# Substitutions in an antibody Fv against an ankyrin repeat protein

Target, an ankyrin repeat protein from Meloidogyne incognita: MDIFMASSIGNYALVEEYILNNNELVNYKNKKGWTPIMYSAQSGNMDVCKLLLDNGANPELTNDVGKNANDLAVYWGHPPFN

Starting Fv, numbered sequentially along each chain: VH: QVQLKESGPGLVAPSQSLSITCTVSGFSLTLRSVNWVRQPPGKGLEWLGMILSAGKTNYNSALKSRLSISKDNSKSQVFLKMNSLHTDDTARYYCARLRRRKKPYWGQGTTLTVSS VL: DIQMTQSPASLSASVGETVTITCRASGNIKNNLAWYQQKQGKSPQLLVYYAKKLEDGVPSRFSGSGSGTQYSLKINSLQPEDFGSYYCQHLYTPHFTFGGGTKLEIK

A model of the two together, with the target as the first chain:
Amino acid sequence: MDIFMASSIGNYALVEEYILNNNELVNYKNKKGWTPIMYSAQSGNMDVCKLLLDNGANPELTNDVGKNANDLAVYWGHPPFN
Amino acid sequence: QVQLKESGPGLVAPSQSLSITCTVSGFSLTLRSVNWVRQPPGKGLEWLGMILSAGKTNYNSALKSRLSISKDNSKSQVFLKMNSLHTDDTARYYCARLRRRKKPYWGQGTTLTVSS
Amino acid sequence: DIQMTQSPASLSASVGETVTITCRASGNIKNNLAWYQQKQGKSPQLLVYYAKKLEDGVPSRFSGSGSGTQYSLKINSLQPEDFGSYYCQHLYTPHFTFGGGTKLEIK
């Protein structure tokens, strides 16, 4: 389990623990250029999105196909956030 | 709208135990962590520990053997317990919601005096 | 644990002067640093977060600077309401330790 998977499935407690122990993870990009908040936005896990934002997530970062967290939320049928 | 309020015994004898309750409103303890901080009279602030949303705790290393933090999510309450009190434990005790990138929320604090 | 060394412990200054308070961390805290003002009998109030970002409603005469292990709070053109105590705190990893404080007094 990593922060990307925890964000995708909405495991709030695990995301909280990851970023408590290493806040640099909050904007870390994987090989596809995805950040944790992109995954939580895609899956509609808005409490996790808010947690990540409160800890410094930048929702304007884009993945390797040019999509940011709000783009992913809207594409998958979730309300935009900020 | 976010509020934290401490309540405790005020005066406790040495060697006894302390229990302070933090009652929170405006947020859920299932989604936010809570920190404990104290301040001895005329001295600086000291971080005591925290409880995470799922109940995991972190404690100040120097005090860990005497501290216990727990909570009741349904009552919106966080509990600080400290054993084997010394007069040096006399302080104002705060609960707080500390955030790296946003406004923290502090309670007004409650004073504990440890005296025979 | 990362320790915060704050200096000076006390400072006397006149209204209109500029003062600087410093905090040194025993390890890199990567700008995870807050500055608080505390008036006697009150809870601490945030001035600056993430080392340099001014909290809403805080006058622009306050500014934070620094990186890595060394950070500063500058107060330009002191006003009567600026006297009180100041603390830094790191929020990098637990423990979230505070500096020892600076008492700012009117000269």

Nothing here is measured: all structures and effects on binding are computed predictions.

## Heavy p.Ala54Val and light p.Phe96Tyr

Heavy Ala54 grazes target Ala13 and Glu16, and light Phe96 rests on target Leu20. Built from the starting design, this mutant is predicted to be a far weaker binder. It has no reliable pose, so crowding by either larger side chain is only a guess. The starting design remains the parent, which only an improved mutant replaces.

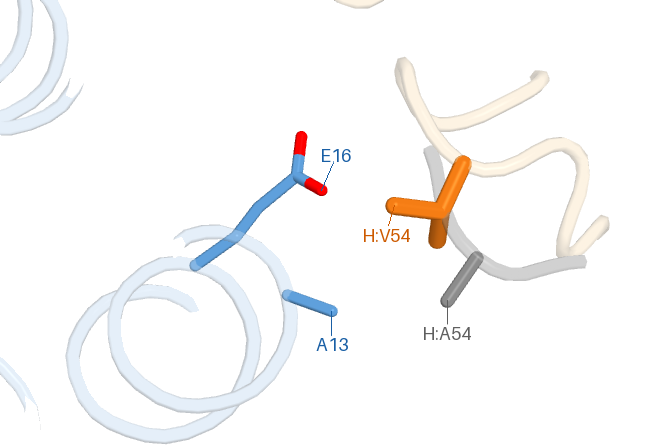
Heavy p.Ala54Val beside target Ala13 and Glu16, with the old side chain gray, the new one orange and target residues blue. Only one of the repeated predictions is pictured each time, with dashes for its possible hydrogen bonds; the discussion ignores those that don't recur across predictions.

## Heavy p.Arg101His and light p.Asn32Ala

Heavy Arg101 lies against target Asn55 and Gly56, while light Asn32 brushes target Asn23. Our model estimates that the substitutions leave binding about unchanged. His101 keeps both contacts, suggesting that arginine is dispensable here. Light Ala32 makes no steady contact, and light Phe96 leaves target Leu20.

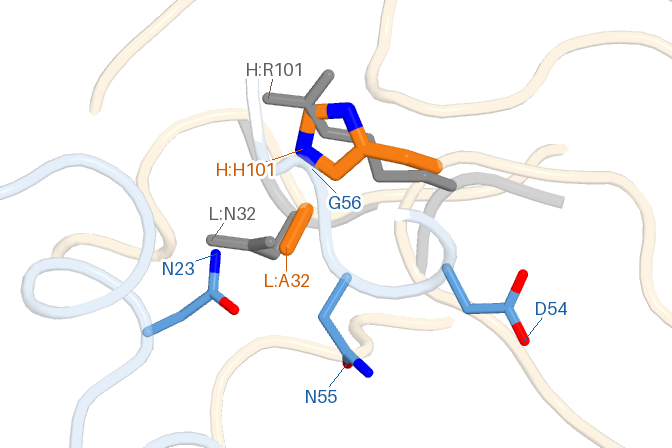
Heavy p.Arg101His and light p.Asn32Ala with target Asn23, Asn55 and Gly56.

## Heavy p.Ala54Pro and p.Lys102His

Heavy Ala54 sits at the edge of target Ala13 and Glu16, and heavy Lys102 forms a salt bridge with target Asp54. Carrying both substitutions, the binder forms a predicted interaction far weaker than the parent's. No trustworthy pose emerges. Proline may distort CDR-H2, or losing the lysine may matter.

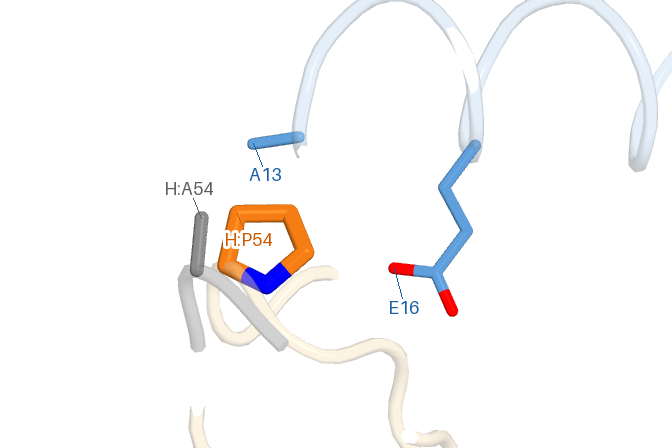
Heavy p.Ala54Pro with target Ala13 and Glu16.

## Heavy p.Ala54Gly and p.Arg99Ile

Heavy Ala54 only skims target Ala13 and Glu16, while heavy Arg99 pairs with the charge of target Asp54. This mutant is predicted to be the stronger binder and becomes the parent.

Gly54 keeps the faint contacts, and heavy Leu52 now reaches target Glu17. Ile99 packs against target Asp54, which loses its salt bridges to both heavy 99 and heavy Arg97. Glycine may let CDR-H2 settle, or isoleucine may relieve crowded positive charge in CDR-H3; their effects cannot be separated.

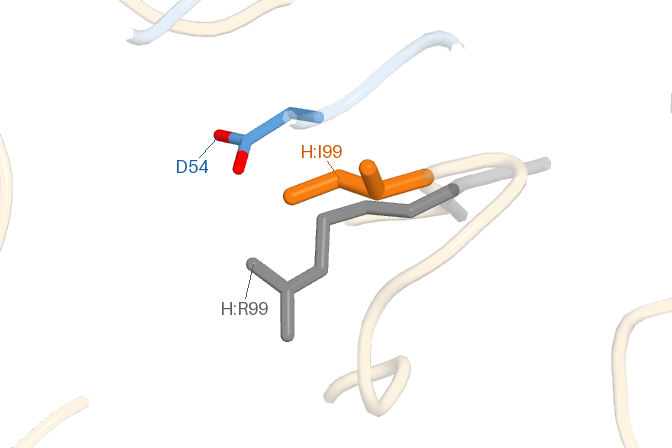
Heavy p.Arg99Ile with target Asp54.

## Heavy p.Leu52Phe and p.Arg101Pro

Heavy Leu52 lies along a target helix at Glu16, Glu17 and Leu20, and heavy Arg101 meets target Asn55 and Gly56. Our model estimates that the pair greatly diminishes binding. The binder cannot be placed with confidence. The ring may be too bulky, or proline may strain CDR-H3.

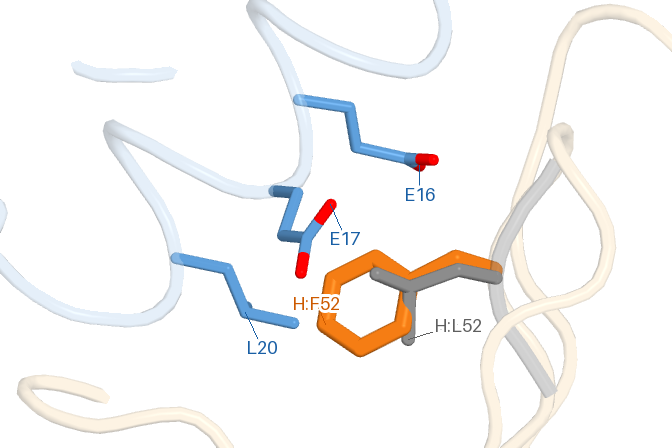
Heavy p.Leu52Phe, overlaid on the parent's pose, with target Glu16, Glu17 and Leu20.

## Heavy p.Thr30Ile and p.Ser53Met

Heavy Thr30 grazes target Tyr12. Heavy Ser53 rests on that ring and hydrogen-bonds to target Glu16 through both backbone and side chain. With these substitutions, the modelled interaction is much weaker than the parent's. There is no dependable pose, but methionine lacks serine's hydroxyl and probably needs more room.

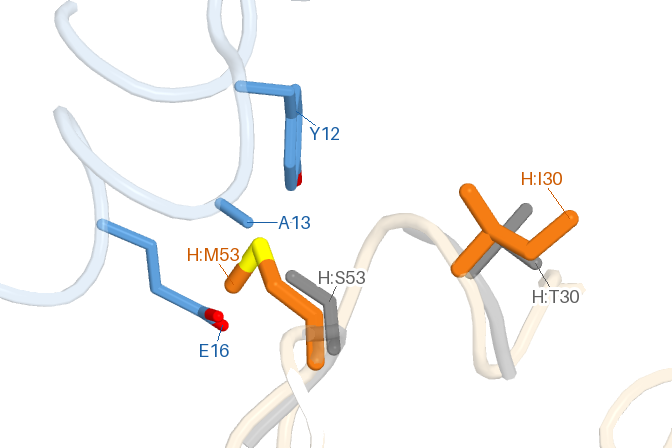
Heavy p.Ser53Met and p.Thr30Ile, overlaid on the parent's pose, with target Tyr12, Ala13 and Glu16.

## Heavy p.Leu31Tyr and light p.Thr93Phe

Heavy Leu31 touches target Tyr12 and Asp47, its backbone hydrogen-bonding to the former. Light Thr93 touches target Asn21. The mutant is predicted to be by far the weaker binder.

Tyr31 preserves its contacts, and Phe93 spreads onto target Leu20. That leucine loses its packing with heavy Met50 and its backbone bond to heavy Arg100, while heavy Ile99 leaves target Asp54. The phenyl ring may displace its neighbours.

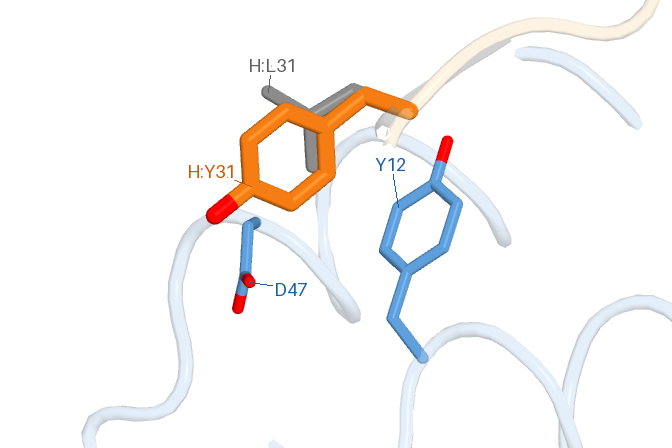
Heavy p.Leu31Tyr with target Tyr12 and Asp47.

## Heavy p.Arg100Tyr and light p.Thr93Asn

Heavy Arg100 hydrogen-bonds to target Asn55 and the backbone of target Ile19 and Leu20, and leans on target Asn23. Light Thr93 contacts target Asn21. Our model estimates that the substitutions sharply reduce binding. No reliable pose results. Tyrosine probably cannot replace arginine's several hydrogen-bond donors, though Asn93 may contribute.

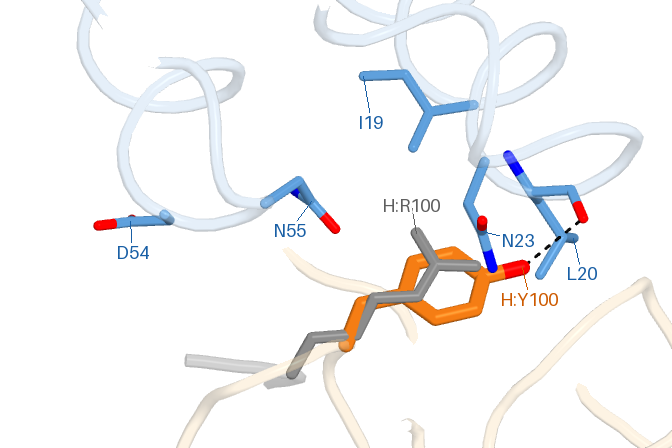
Heavy p.Arg100Tyr with target Ile19, Leu20, Asn23 and Asn55.

## Heavy p.Met50Leu and p.Arg101Gln

Heavy Met50 packs against target Leu20, and heavy Arg101 against target Asn55 and Gly56. Carrying this pair, the binder forms a predicted interaction that roughly matches the parent's. Gln101 adds packing and a backbone-to-backbone hydrogen bond with target Asp54, while Leu50 hardly reaches target Leu20. Gain and loss may cancel, and neither substitution is kept.

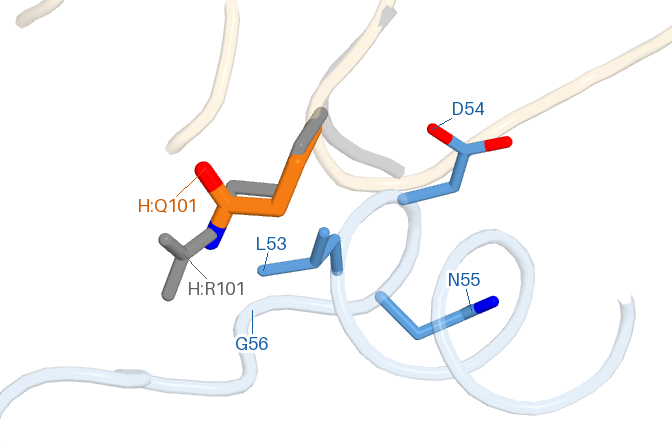
Heavy p.Arg101Gln with target Asp54, Asn55 and Gly56.

## Heavy p.Arg101Asn and p.Lys102Ser

Heavy Arg101 covers target Asn55 and Gly56. In this parent, heavy Lys102 rests on target Asp54, near the like charge of target Lys50. The mutant is the stronger binder in the prediction and becomes the parent.

Asn101 hydrogen-bonds to the backbone of target Leu53 and, through its own backbone, to that of target Asp54, which Ser102 only brushes. Light Asn32 gains a hydrogen bond to target Asn23, while light Thr93 loosens from target Asn21. Bonding at the helix end and reduced repulsion could both help.

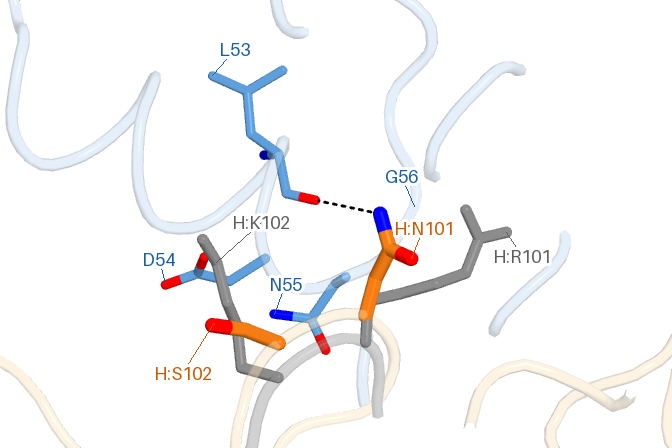
Heavy p.Arg101Asn and p.Lys102Ser with target Leu53 through Gly56.

## Light p.Tyr92Leu and p.Pro94Val

Light Tyr92 lies on target Asn23 and hydrogen-bonds to target Glu24, while light Pro94 skims target Leu20. Our model estimates that the pair diminishes binding. Val94 gains packing and a backbone hydrogen bond with target Leu20, and CDR-H3 adds contacts, but Leu92 makes only glancing ones. Losing the tyrosine may outweigh the gains.

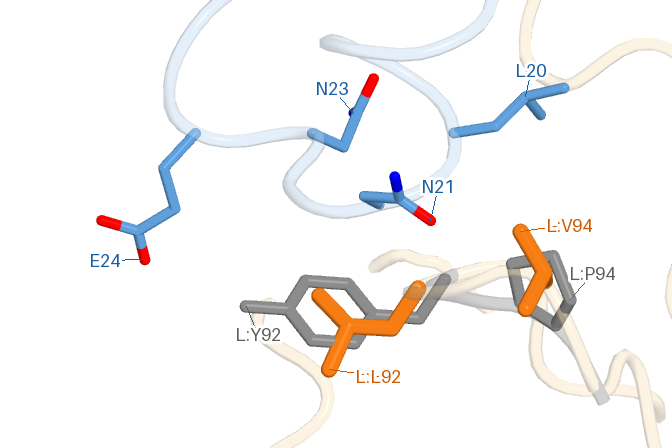
Light p.Tyr92Leu and p.Pro94Val with target Leu20, Asn23 and Glu24.

## Heavy p.Asn101Glu and p.Ser102Arg

Heavy Asn101 bonds to the backbone of target Leu53 and Asp54, and heavy Ser102 grazes the latter. With these substitutions, the computed interaction is far weaker than the parent's.

Arg102 gains a salt bridge with target Asp54, but Glu101 loses the bond to target Leu53, and light Tyr92 loses its bond to target Glu24. Glutamate's side chain cannot donate to a backbone carbonyl, and arginine may restore unwelcome positive charge.

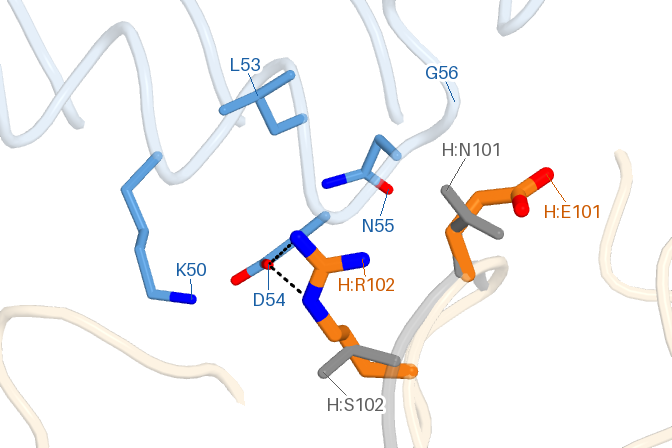
Heavy p.Asn101Glu and p.Ser102Arg with target Lys50, Leu53 and Asp54.

## Heavy p.Thr30Ile and p.Leu31Tyr

Heavy Thr30 just reaches target Tyr12, and heavy Leu31 contacts target Tyr12 and Asp47. The mutant is predicted to be neither clearly stronger nor weaker, so the parent stays. Existing contacts persist, and Tyr31 adds a hydrogen bond to target Asp47. This tolerance points to heavy p.Ser53Met and light p.Thr93Phe as the likelier causes of the earlier losses, although the parent differs.

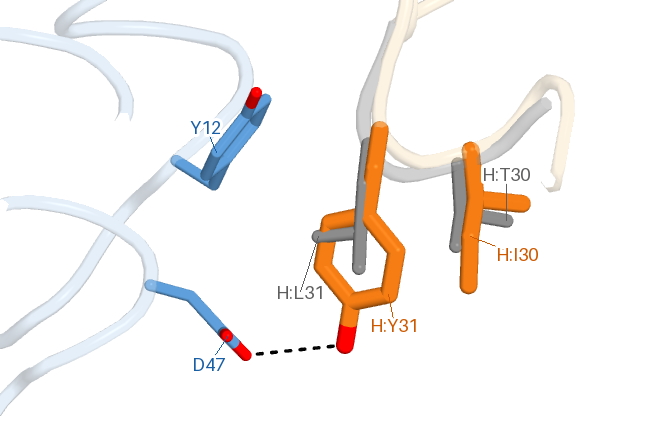
Heavy p.Leu31Tyr and p.Thr30Ile with target Tyr12 and Asp47.

## Heavy p.Ser53Lys and light p.Tyr92Arg

Heavy Ser53 hydrogen-bonds to target Glu16, and light Tyr92 to target Glu24. Our model estimates that the pair greatly weakens binding. No credible pose is found. Despite the acidic partners, long cationic side chains may not fit where these hydroxyls do.

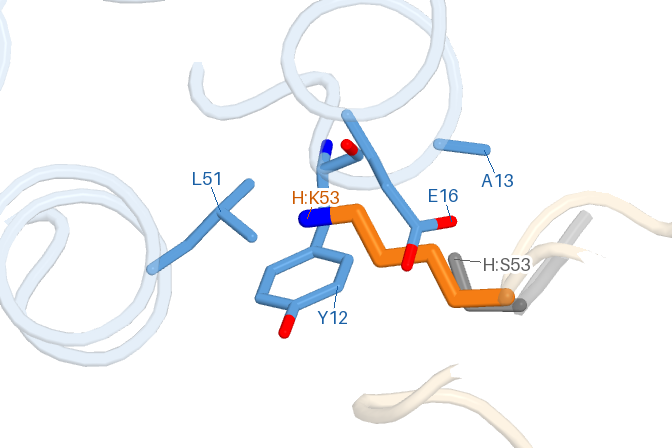
Heavy p.Ser53Lys, overlaid on the parent's pose, with target Tyr12, Ala13 and Glu16.

## Heavy p.Leu31Arg and p.Arg32Tyr

Heavy Leu31 lies against target Tyr12 and Asp47. Heavy Arg32 hydrogen-bonds to target Tyr12 and salt-bridges target Asp54, but sits near target Lys50. Carrying both substitutions, the binder forms a stronger predicted interaction and becomes the parent.

Arg31 keeps the contacts with target Tyr12 and forms a salt bridge with target Asp47. Tyr32 trades the old bonds for a hydrogen bond to target Lys50. Shifting the positive charge by one position probably suits the target's charge pattern better.

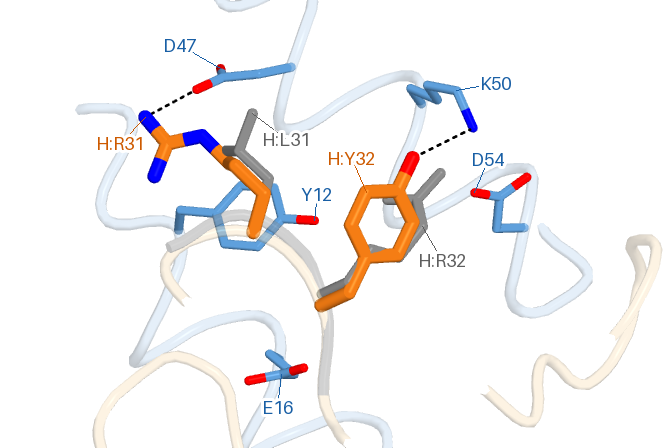
Heavy p.Leu31Arg and p.Arg32Tyr with target Tyr12, Asp47, Lys50 and Asp54.

## Light p.Tyr92Leu and p.Pro94Val on the new parent

Light Tyr92 still engages target Asn23 and Glu24, and light Pro94 still grazes target Leu20. Built from this parent, the mutant is predicted to be much the weaker binder. Val94 again bonds to the backbone of target Leu20, while Leu92 loses the bond to target Glu24, a likely cost. The contacts do not clearly explain the larger drop.

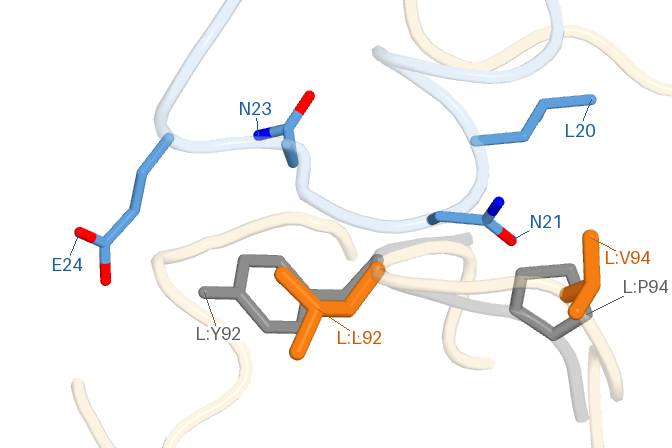
Light p.Tyr92Leu and p.Pro94Val with target Leu20, Asn21, Asn23 and Glu24.

## Heavy p.Met50Leu and light p.Thr93Leu

Heavy Met50 now only brushes target Leu20, and light Thr93 skims target Leu20, Asn21 and Asn23. Our model estimates that the pair strongly diminishes binding. Leu50 packs against target Leu20 and Leu93 against target Asn21, but heavy Arg100 loses its packing and hydrogen bond with target Leu20. Since Leu50 is tolerated in an earlier mutant, bulk at light 93 is the likelier cause.

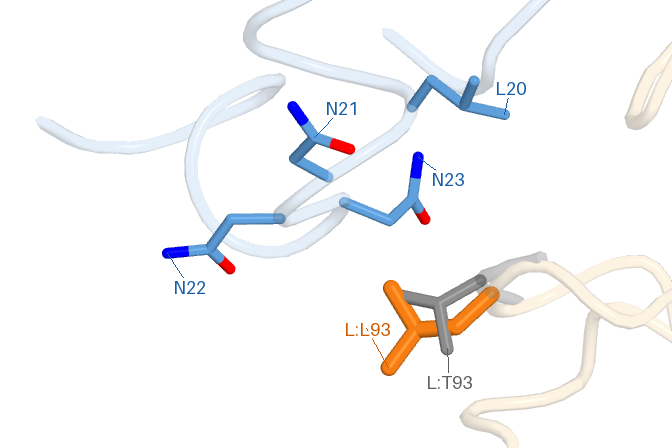
Light p.Thr93Leu with target Leu20, Asn21 and Asn23.

## The resulting design and what the predictions favor

The best design carries heavy p.Leu31Arg, p.Arg32Tyr, p.Ala54Gly, p.Arg99Ile, p.Arg101Asn and p.Lys102Ser. Its interface is modelled with confidence, and it is predicted to bind far better than the start.

Final Fv: VH: QVQLKESGPGLVAPSQSLSITCTVSGFSLTRYSVNWVRQPPGKGLEWLGMILSGGKTNYNSALKSRLSISKDNSKSQVFLKMNSLHTDDTARYYCARLIRNSKPYWGQGTTLTVSS VL: DIQMTQSPASLSASVGETVTITCRASGNIKNNLAWYQQKQGKSPQLLVYYAKKLEDGVPSRFSGSGSGTQYSLKINSLQPEDFGSYYCQHLYTPHFTFGGGTKLEIK

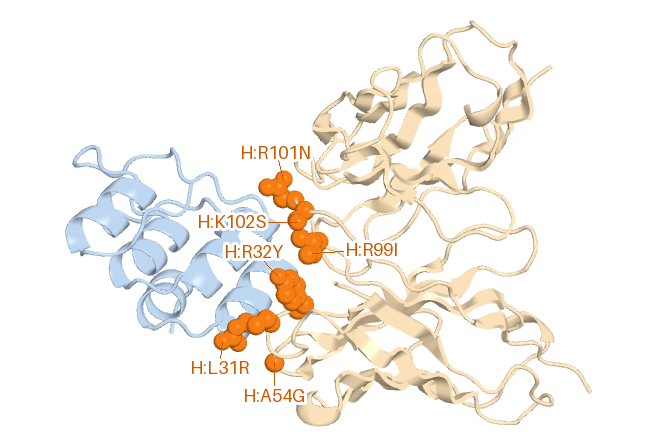
The final complex, with the target pale blue, the binder pale orange and side chains that differ from the start as orange spheres.

Along the target helix running through Tyr12 and Leu20, the predictions favor leucine at heavy 52, a small hydroxyl at heavy 53 and glycine at heavy 54, with heavy Lys56 pairing with target Glu17. They also favor heavy Arg100, which links that helix's backbone to target Asn55. Light Tyr92, Asn32 and Lys30 supply polar partners for target Asn23 and Glu24.

On the helix bearing target Asp47, Lys50 and Asp54, the predictions favor well-placed charge over abundant charge. That means a cation at heavy 31, a neutral hydrogen-bonding group at heavy 32, an amide at heavy 101 and uncharged residues at heavy 99 and 102.

They disfavor larger side chains at heavy 52 to 54 and light 93, and replacing heavy Arg100 or light Tyr92. An extra salt bridge to target Asp54 does not by itself signal an improvement. Because every mutant carries two substitutions, these single-position preferences remain inferences.